# Refining a minibinder against a bacterial nucleotide pyrophosphohydrolase

The target is a bacterial nucleotide pyrophosphohydrolase, or possibly one domain of it, and the binder is a helical miniprotein of 74 residues. All structures and changes in binding described here are predictions, not measurements.

Target sequence: MKVSEYQNLAARTINPELTNNELEKHALFGMVGEIGEIHSIYQKTYQGHRINPEHLKKELGDLLWFISEFCTASEWTMEEIMQMNIDKLKSRYPEGFDTDNSLHRSEEDI

Starting design: GDDEDEADALMGADPASQEEIMKKKFRKMSPSTLRLILALLEALLEADELSEDVQEFILFMMAALMEVMREQAQ

Modelled complex:
């Protein structure tokens, strides 16, 4: 599945009664909830519980859905956001992670 | 999922009800989870490109979250 195909399919399930501003807030609150659920899954390992990989995948999928909703509400493609992040990483790590590039960070990375 | 349903309920509610919906969600979380979320919300507020309305919403969530953290510390 291409990222643009995912964003278009996810957009079909967005609440049509919300304005774009309300969708941004809806997405932010949803992301907070999903991050909390993911953290709780890992936190339970200190109590002897095991991570269920299928449960973790579902929560990561729900997090992606809220990210996609935020992008759609902002009139952004997920692809352009992903490309912006890749361009930043390539500037910082042109051949992958290394200590010298990490010590000589460009001020433009901020 | 449950987070989508709660977010829908939040956006359909008046401000007083929104605060209680947020607190109800946060009360289900451990103190360490609440501290993580608070740190993330504080980092988001440092972004220069947020609208004033989104900044106010983040502050609203932080206020509700800090109230729950205070309750848990008793």
């Amino acid at each position: 599945m291409k990222v643009s195909e995912y964003q278009n399919l996810a957009a079909r399930t967005i609440n049509p009664e919300l304005t774009n501003n309300e969708l941004e807030k809806h997405a932010l609150f949803g992301m907070v909830g999903e991050i909390g659920e993911i953290h709780s899954i890992y936190q339970k390992t200190y109590q002897g519980h095991r991570i269920n990989p299928e449960h973790l995948k579902k929560e990561l999928g729900d997090l992606l859905w809220f990210i996609s909703e935020f992008c759609t509400a902002s009139e952004w493609t997920m692809e352009e956001i992903m490309q912006m992040n890749i361009d930043k990483l390539k500037s910082r790590y042109p051949e992958g992670f290394d200590t010298d590039n990490s010590l000589h960070r460009s001020e433009e990375d901020i | 999922g449950d987070d989508e349903d709660e977010a829908d309920a939040l956006m359909g509610a008046d401000p007083a009800s929104q605060e209680e919906i947020m607190k109800k969600k946060f009360r289900k979380m451990s103190p360490s989870t609440l501290r993580l979320i608070l740190a993330l919300l504080e980092a988001l507020l440092e972004a220069d490109e947020l609208s004033e309305d989104v900044q106010e919403f983040i502050l609203f969530m932080m206020a509700a979250l800090m109230e729950v953290m205070r309750e848990q510390a008793q």

The binder sits on a mostly helical surface. Its first helix lies along target His26, Phe29, Trp65 and Phe66, with binder Asp3 close to the like charges of target Glu34, Glu37 and Glu59. Helix 2 covers target Phe29, Val32 and Gly33. Helix 3 runs past target Ile35 and His39 and, with the preceding loop, hydrogen-bonds to target Gln43. Helix 4 reaches target Asn21, Lys25 and Phe29.

Each variant is built on the running best and compared with it. Substitutions always refer to the binder, and target residues are labelled as such.

## The helical contact faces

When introduced into the starting design, Glu6Lys, Leu36Phe and Asp53Glu are predicted to impair binding. Lys6 trades a faint contact with target Phe29 for packing on target Trp65. Phe36 adds target Ile35 to the leucine's contact with target His39. Glu53 keeps the hydrogen bond to target Asn21 and the salt bridge to target Lys25, and packs against both. However, binder Ser30 and Thr33 lose their hydrogen bonds to target Gln43, which may outweigh the gains.

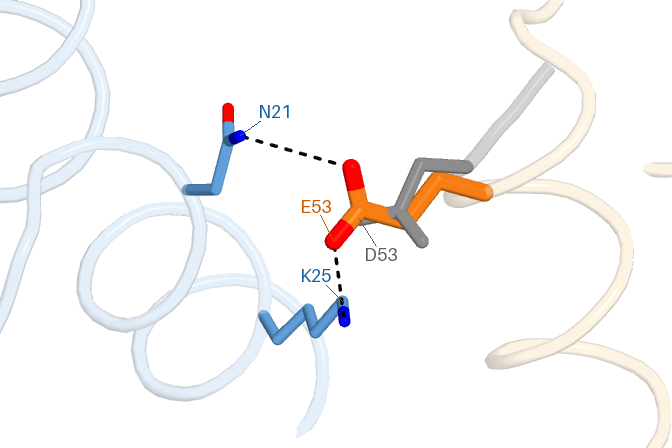
Asp53Glu beside target Asn21 and Lys25, with the old side chain gray, the new one orange and target residues blue. The close-ups each come from a single predicted structure, whose polar contacts are dashed; the description keeps to bonds found in a majority of the models.

Relative to the running best, a variant with Asp3Tyr, Glu4Lys, Glu6Met and Thr33Asp is predicted to bind worse. Tyr3 and Lys4 gain hydrogen bonds to the backbone of target Gly33 and Thr13 respectively, and Met6 rests on target Phe29. But Asp33 gives up the threonine's bond to target Gln43, and binder Lys25 leaves target Phe29 and Gly33. These losses could explain the decline.

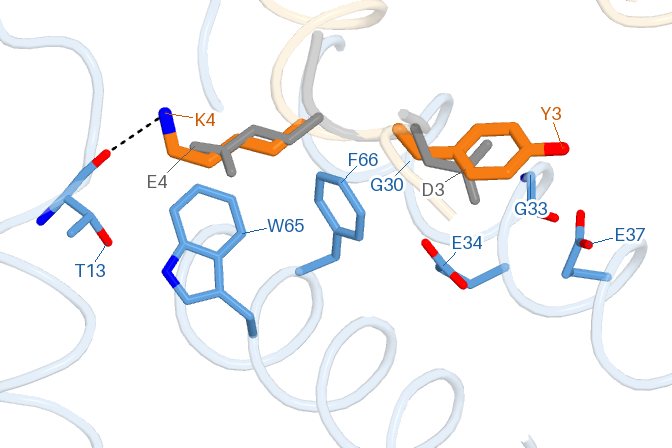
Asp3Tyr and Glu4Lys among target Thr13, Gly33, Glu34, Glu37, Trp65 and Phe66.

For Phe26Ser with Leu41Phe, the prediction is strongly unfavorable, and no reliable bound arrangement emerges. Phe26 had packed against target Val32, while Leu41 only grazed it. Removing one ring and adding another may disturb the fit between helices 2 and 3. The starting design remains the running best.

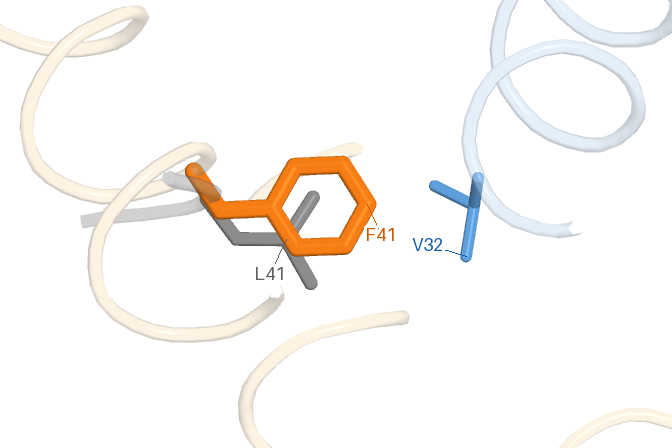
Leu41Phe near target Val32.

## The amino terminus and the loop before helix 4

If the binder takes on Gly1Ser and Leu50Phe, its engagement with the target is expected to be enhanced. Neither original residue made a steady contact. Ser1 just brushes target Glu34 and Asp62, whereas Phe50 reaches from its loop to pack on target Phe70, and binder Phe57 gains contact with target Phe29. The added aromatic packing is a plausible cause, though the substitutions are not tested separately. Both are carried forward.

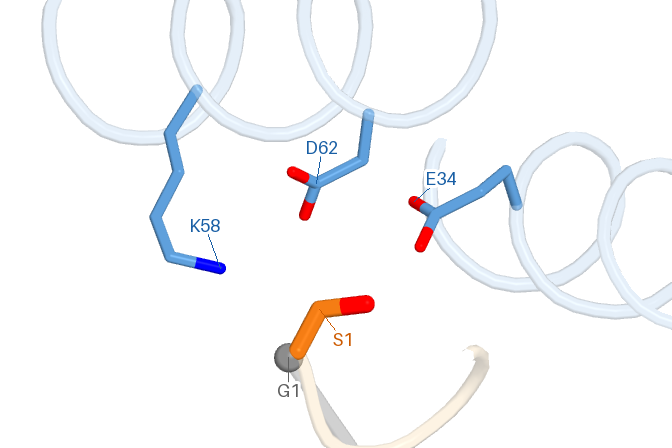
Gly1Ser near target Glu34, Lys58 and Asp62.

## Around target Lys25, Phe29 and Gly33

In the calculations, Ala7Val with Phe57Met appears to compromise binding severely, leaving no dependable model of the complex. Ala7 had fitted against target His26, where a branched valine may be too bulky. Methionine also lacks the flat ring that Phe57 laid against target Lys25 and Phe29. Either change could be responsible.

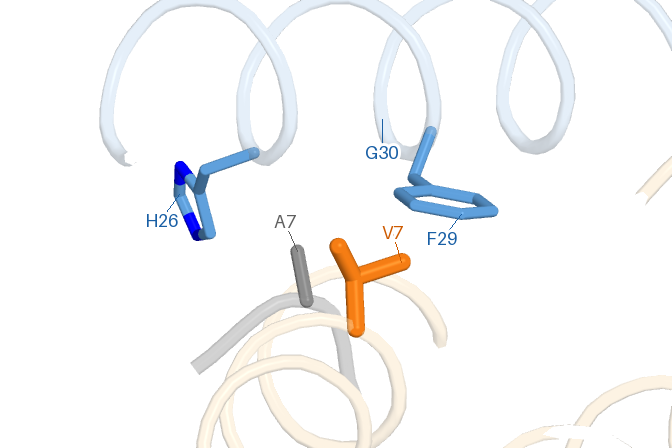
Ala7Val beside target His26, Phe29 and Gly30.

Introduced together, Asp3Glu, Ile21Tyr, Leu40Phe and Phe57Leu are predicted to impair binding greatly. The binder can no longer be placed with confidence, so only the old contacts offer clues. Glu3 retains a negative charge at a position facing target carboxylates. Larger rings replace Ile21, on target Phe29, and Leu40, on target Ile35, while position 57 again loses its ring.

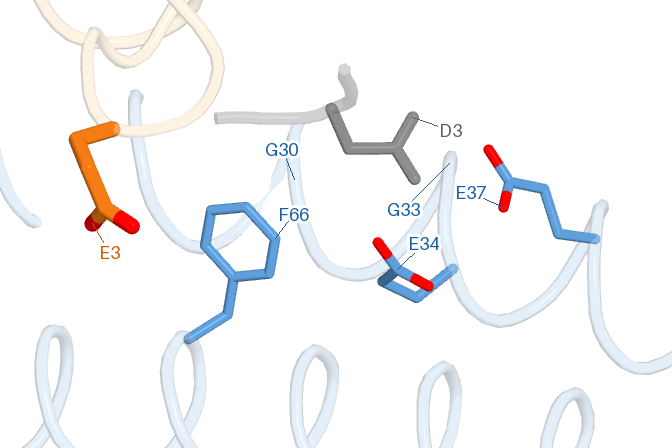
Asp3Glu, with the variant laid onto the earlier design's pose, near target Gly33, Glu34, Glu37 and Phe66.

Compared with the running best, the combination of Lys25Arg, Met29Phe, Asp53Asn and Ile58Ser is expected to bind far worse, and its position on the target is uncertain. Neutral Asn53 cannot form the aspartate's salt bridge to target Lys25, and Ser58 removes a hydrophobic side chain bordering target Leu28. Arg25 and Phe29 bring bulkier groups to binder positions beside target Gly33. The damage cannot be assigned to any one of them.

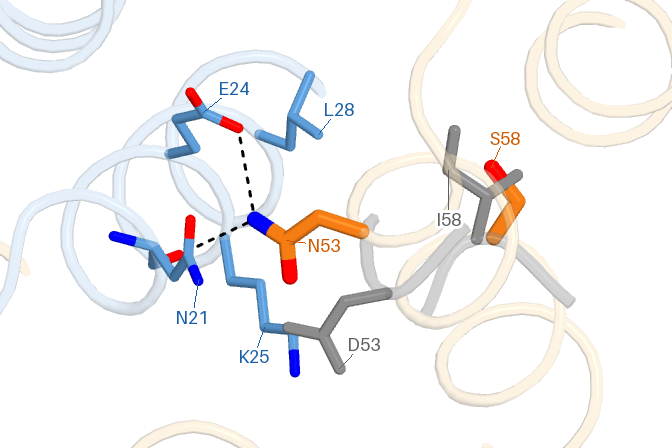
Asp53Asn and Ile58Ser near target Asn21, Glu24, Lys25 and Leu28.

The predicted effect of Asp3Ala, Glu4Arg, Lys25Tyr and Asp53Glu is favorable. Ala3 removes a carboxylate from the acidic patch, still packs on target Gly33 and Glu34, and bonds through its backbone to target Glu37. Arg4 keeps the contact with target Trp65, adds target Phe66 and hydrogen-bonds to the backbone of target Thr13. Tyr25 covers target Phe29 and Gly33 as the lysine did, while adding hydrogen bonds to target Glu37 and the Gly33 backbone. Glu53 again packs on target Asn21 and Lys25 without losing its polar links.

Less repulsion and more hydrogen bonding plausibly outweigh the lost contacts of binder Asp8 with target Asn15 and binder Phe26 with target Val32. All four substitutions enter the running best. Glu53 also appeared in a poorer variant, a reminder that a group's result does not grade each member.

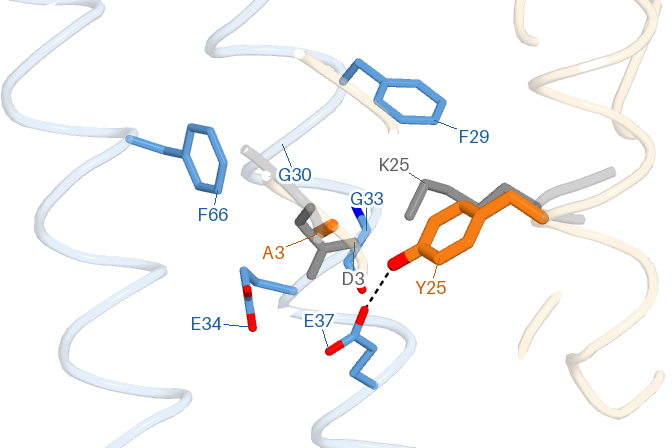
Asp3Ala and Lys25Tyr near target Phe29, Gly33, Glu34, Glu37 and Phe66.

## The flanks at target Gln43, Asn21 and His26

With Thr33Ile, Glu53Lys and Ile58Phe, engagement is predicted to be severely impaired, and no convincing complex is found. Isoleucine lacks the hydroxyl with which Thr33 could bond to target His39 and Gln43. Lys53 puts a positive charge where the glutamate paired with target Lys25, and Phe58 enlarges a side chain already resting on target Leu28. Each is a credible cause.

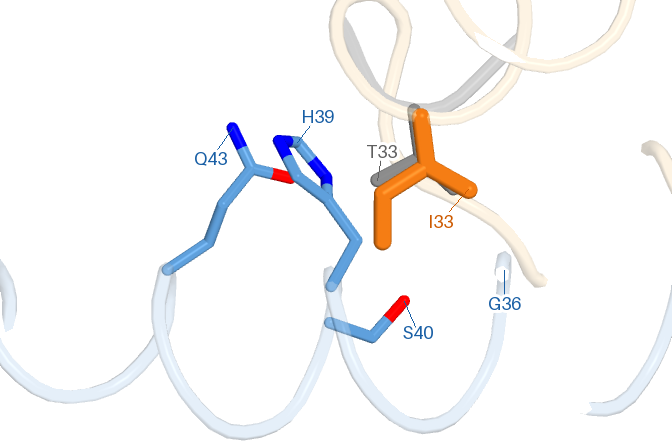
Thr33Ile, with the variant laid onto the earlier design's pose, beside target Gly36, His39, Ser40 and Gln43.

Ser30Thr with Val54Asn appears, in the modelling, to compromise binding badly, again without a trustworthy pose. Ser30 had hydrogen-bonded to target Gln43, and threonine keeps the hydroxyl but adds a methyl that may not suit the loop. Asn54 makes polar a position that packed against target Glu24 and may also have supported the binder's fold.

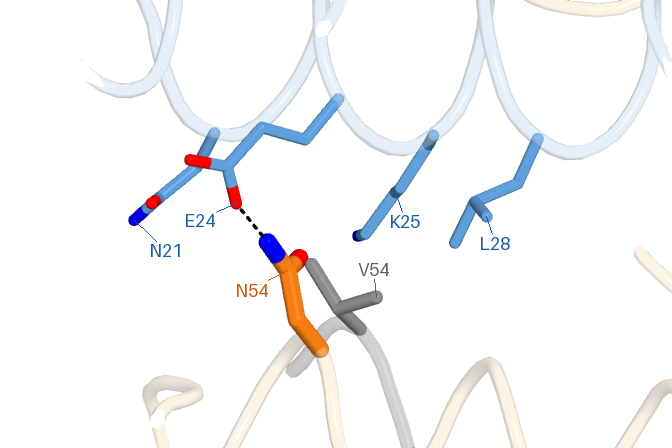
Val54Asn near target Asn21, Glu24, Lys25 and Leu28.

When placed in this binder, Ala3Thr, Asp8Thr and Leu36His are expected to impair binding sharply. Thr3 packs more widely and hydrogen-bonds to target Glu34, Thr8 keeps the bond to target His26, and His36 gains one to target His39. Against this, the backbone bond from position 3 to target Glu37 disappears, binder Glu6 leaves target Phe29, and binder Ser32 releases target Gln43. The contacts do not readily explain so large a drop.

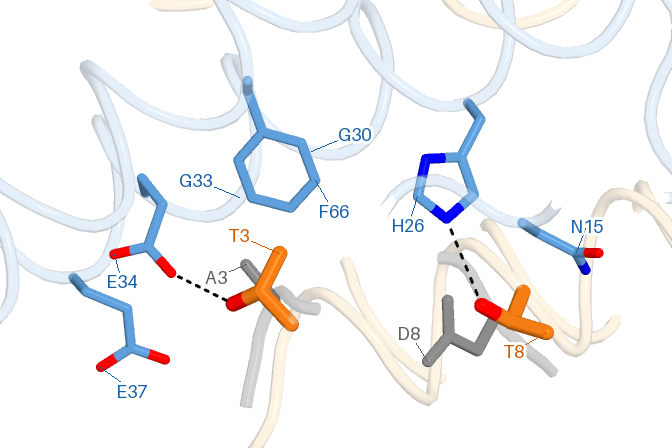
Ala3Thr and Asp8Thr near target Asn15, His26, Gly33, Glu34, Glu37 and Phe66.

## The central face and its surroundings

Relative to the running best, Asp2Glu with Phe57Trp is predicted to bind about the same. Glu2 remains a like charge near target Glu37. Trp57 stays on target Lys25 and hydrogen-bonds to its backbone, but loses target Phe29, perhaps an even trade. Unlike the methionine and leucine variants, this one retains a ring at position 57. It is not carried forward.

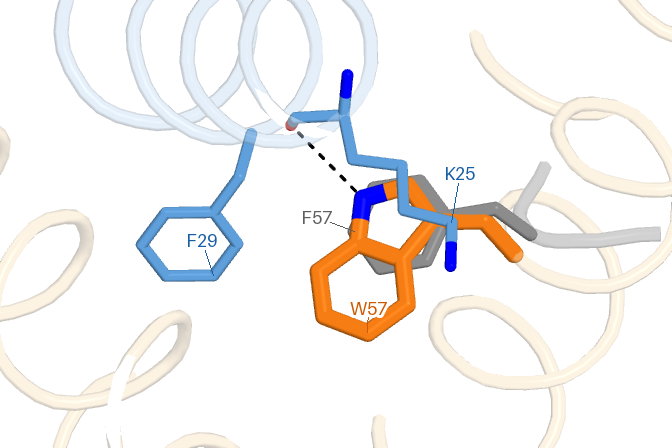
Phe57Trp beside target Lys25 and Phe29.

For Lys24Arg and Glu42Gln, the prediction is essentially no effect. Neither position touches the target steadily before or after, which fits the result, although binder Met29 loses its packing on target Gly36. The running best is unchanged.

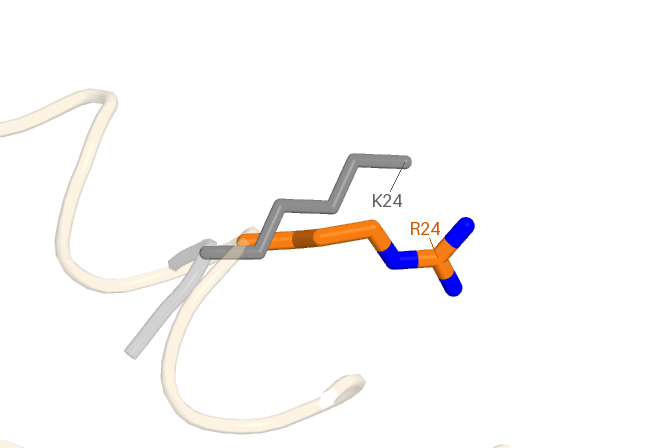
Lys24Arg, with no target residue close enough to be drawn.

If the binder takes on Glu6Ala, Leu10Val and Leu45Ala, its engagement is expected to be enhanced. Ala6 and Val10 still pack on target Phe29 despite being smaller, and position 45 stays clear of the target. The gains lie elsewhere: binder Leu41 packs on target Val32, while binder Ser51 hydrogen-bonds to target Asn21 and binder Val54 packs against it. Binder Thr33 loses its packing on target His39. Trimming these side chains may let the binder settle more closely, and this variant becomes the running best.

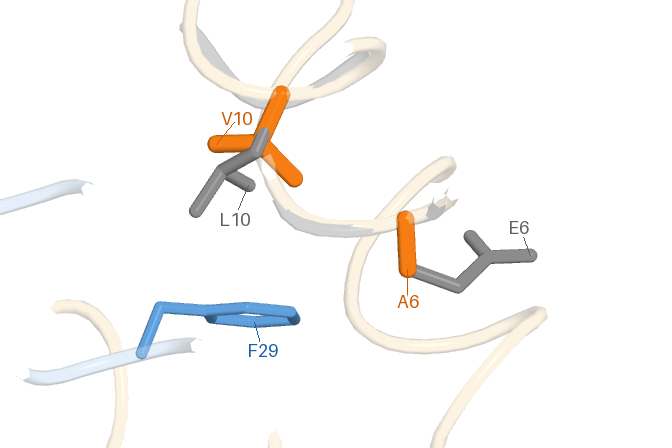
Glu6Ala and Leu10Val beside target Phe29.

## The outer contacts and helix 1

Computationally, Met11Leu, Leu41Met, Phe50Leu and Ile58Leu together appear to compromise binding. Met41 and Leu58 preserve the contacts with target Val32 and Leu28 respectively. Leu11 keeps target Glu22, Lys25 and His26 but no longer reaches target Leu18. Leu50 loses the ring's packing on target Leu28 and Phe70, and nearby binder Ser51 and Val54 release target Asn21. Shorter reach at positions 11 and 50 is a reasonable explanation.

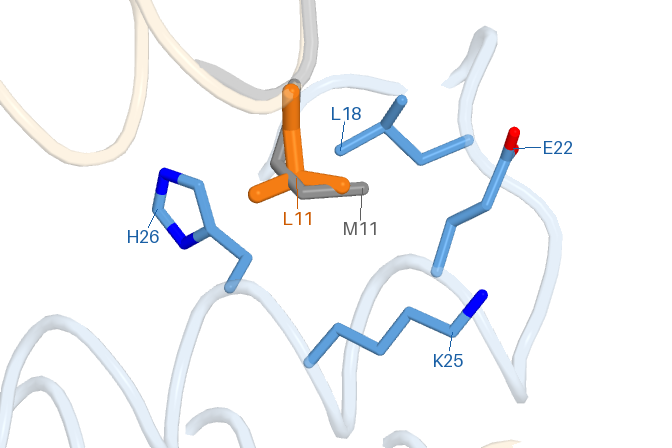
Met11Leu among target Leu18, Glu22, Lys25 and His26.

Introduced into the running best, Arg4Phe, Asp8Tyr and Phe50Leu are predicted to impair binding markedly. Phe4 packs on target Asp62, Trp65 and Phe66 but cannot supply the arginine's hydrogen bond to target Thr13. Tyr8 bonds to that backbone instead and packs on target His26. Leu50 again makes no steady contact, and the same links to target Asn21 vanish, suggesting that Phe50 helps seat this end of the binder.

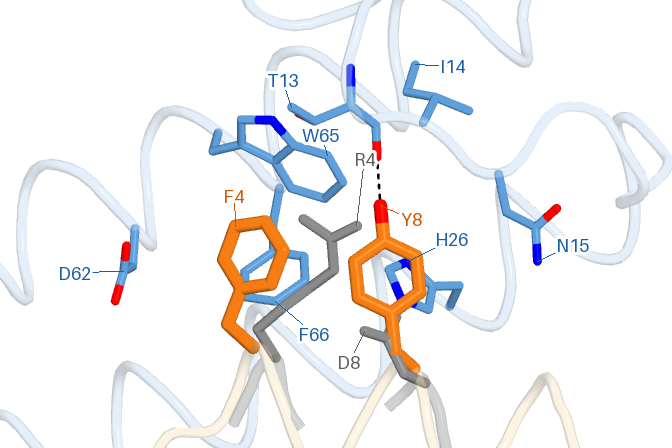
Arg4Phe and Asp8Tyr near target Thr13, Asn15, His26, Asp62, Trp65 and Phe66.

Against the running best, a variant with Ser1Met, Met11Leu, Ser32Ala and Glu53Ala is predicted to bind worse. Ser1 has by now formed hydrogen bonds to target Glu34 and Asp62, which Met1 forfeits. Leu11 again misses target Leu18, Ala32 cannot bond to target Gln43, and Ala53 gives up the links to target Asn21 and Lys25. Losing polar contacts across the interface likely accounts for the decline.

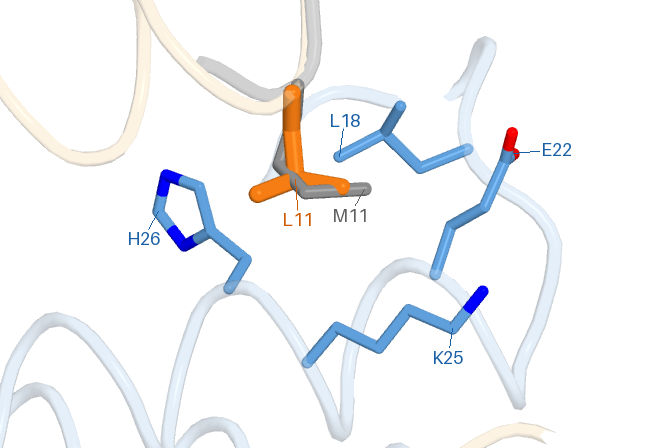
Met11Leu beside target Leu18, Glu22, Lys25 and His26.

## What the target asks of a binder

The best design overall carries Gly1Ser, Asp3Ala, Glu4Arg, Glu6Ala, Leu10Val, Lys25Tyr, Leu45Ala, Leu50Phe and Asp53Glu. It is predicted to bind far better than the starting design, with a confidently modelled interface.

Final design: SDARDAADAVMGADPASQEEIMKKYFRKMSPSTLRLILALLEALAEADEFSEEVQEFILFMMAALMEVMREQAQ

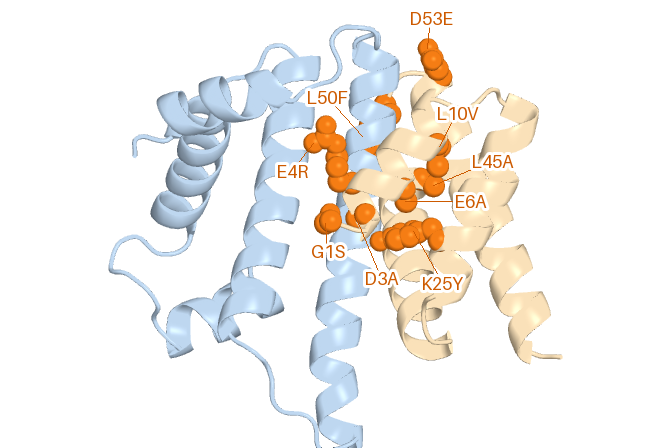
The whole final complex, with the target pale blue, the binder pale orange and side chains that differ from the start as orange spheres.

Because substitutions came in groups, preferences at single positions remain inferences. The predictions favor a hydrophobic center around target Phe29, with compact side chains at binder positions 6, 7 and 10, tyrosine at 25 and an aromatic ring at 57. They also favor long-reaching binder Met11 toward target Leu18, Phe50 against target Leu28 and Phe70, and aliphatic residues at binder positions 36, 40, 41, 54 and 58.

Around this center, the favored pattern is a small, uncharged residue at binder position 3 and serine at 1 by the target's acidic patch, arginine at 4 toward target Thr13 and Trp65, and aspartate at 8 by target His26. Binder Ser30, Ser32 and Thr33 supply hydroxyls for target Gln43, and a carboxylate at 53 pairs with target Lys25.

The predictions argue against removing those polar partners, giving up the rings at binder positions 50 and 57, or forcing extra bulk into the aliphatic contacts of helices 3 and 4. Added contacts alone are no guide, since several variants gain them locally and are still expected to bind worse.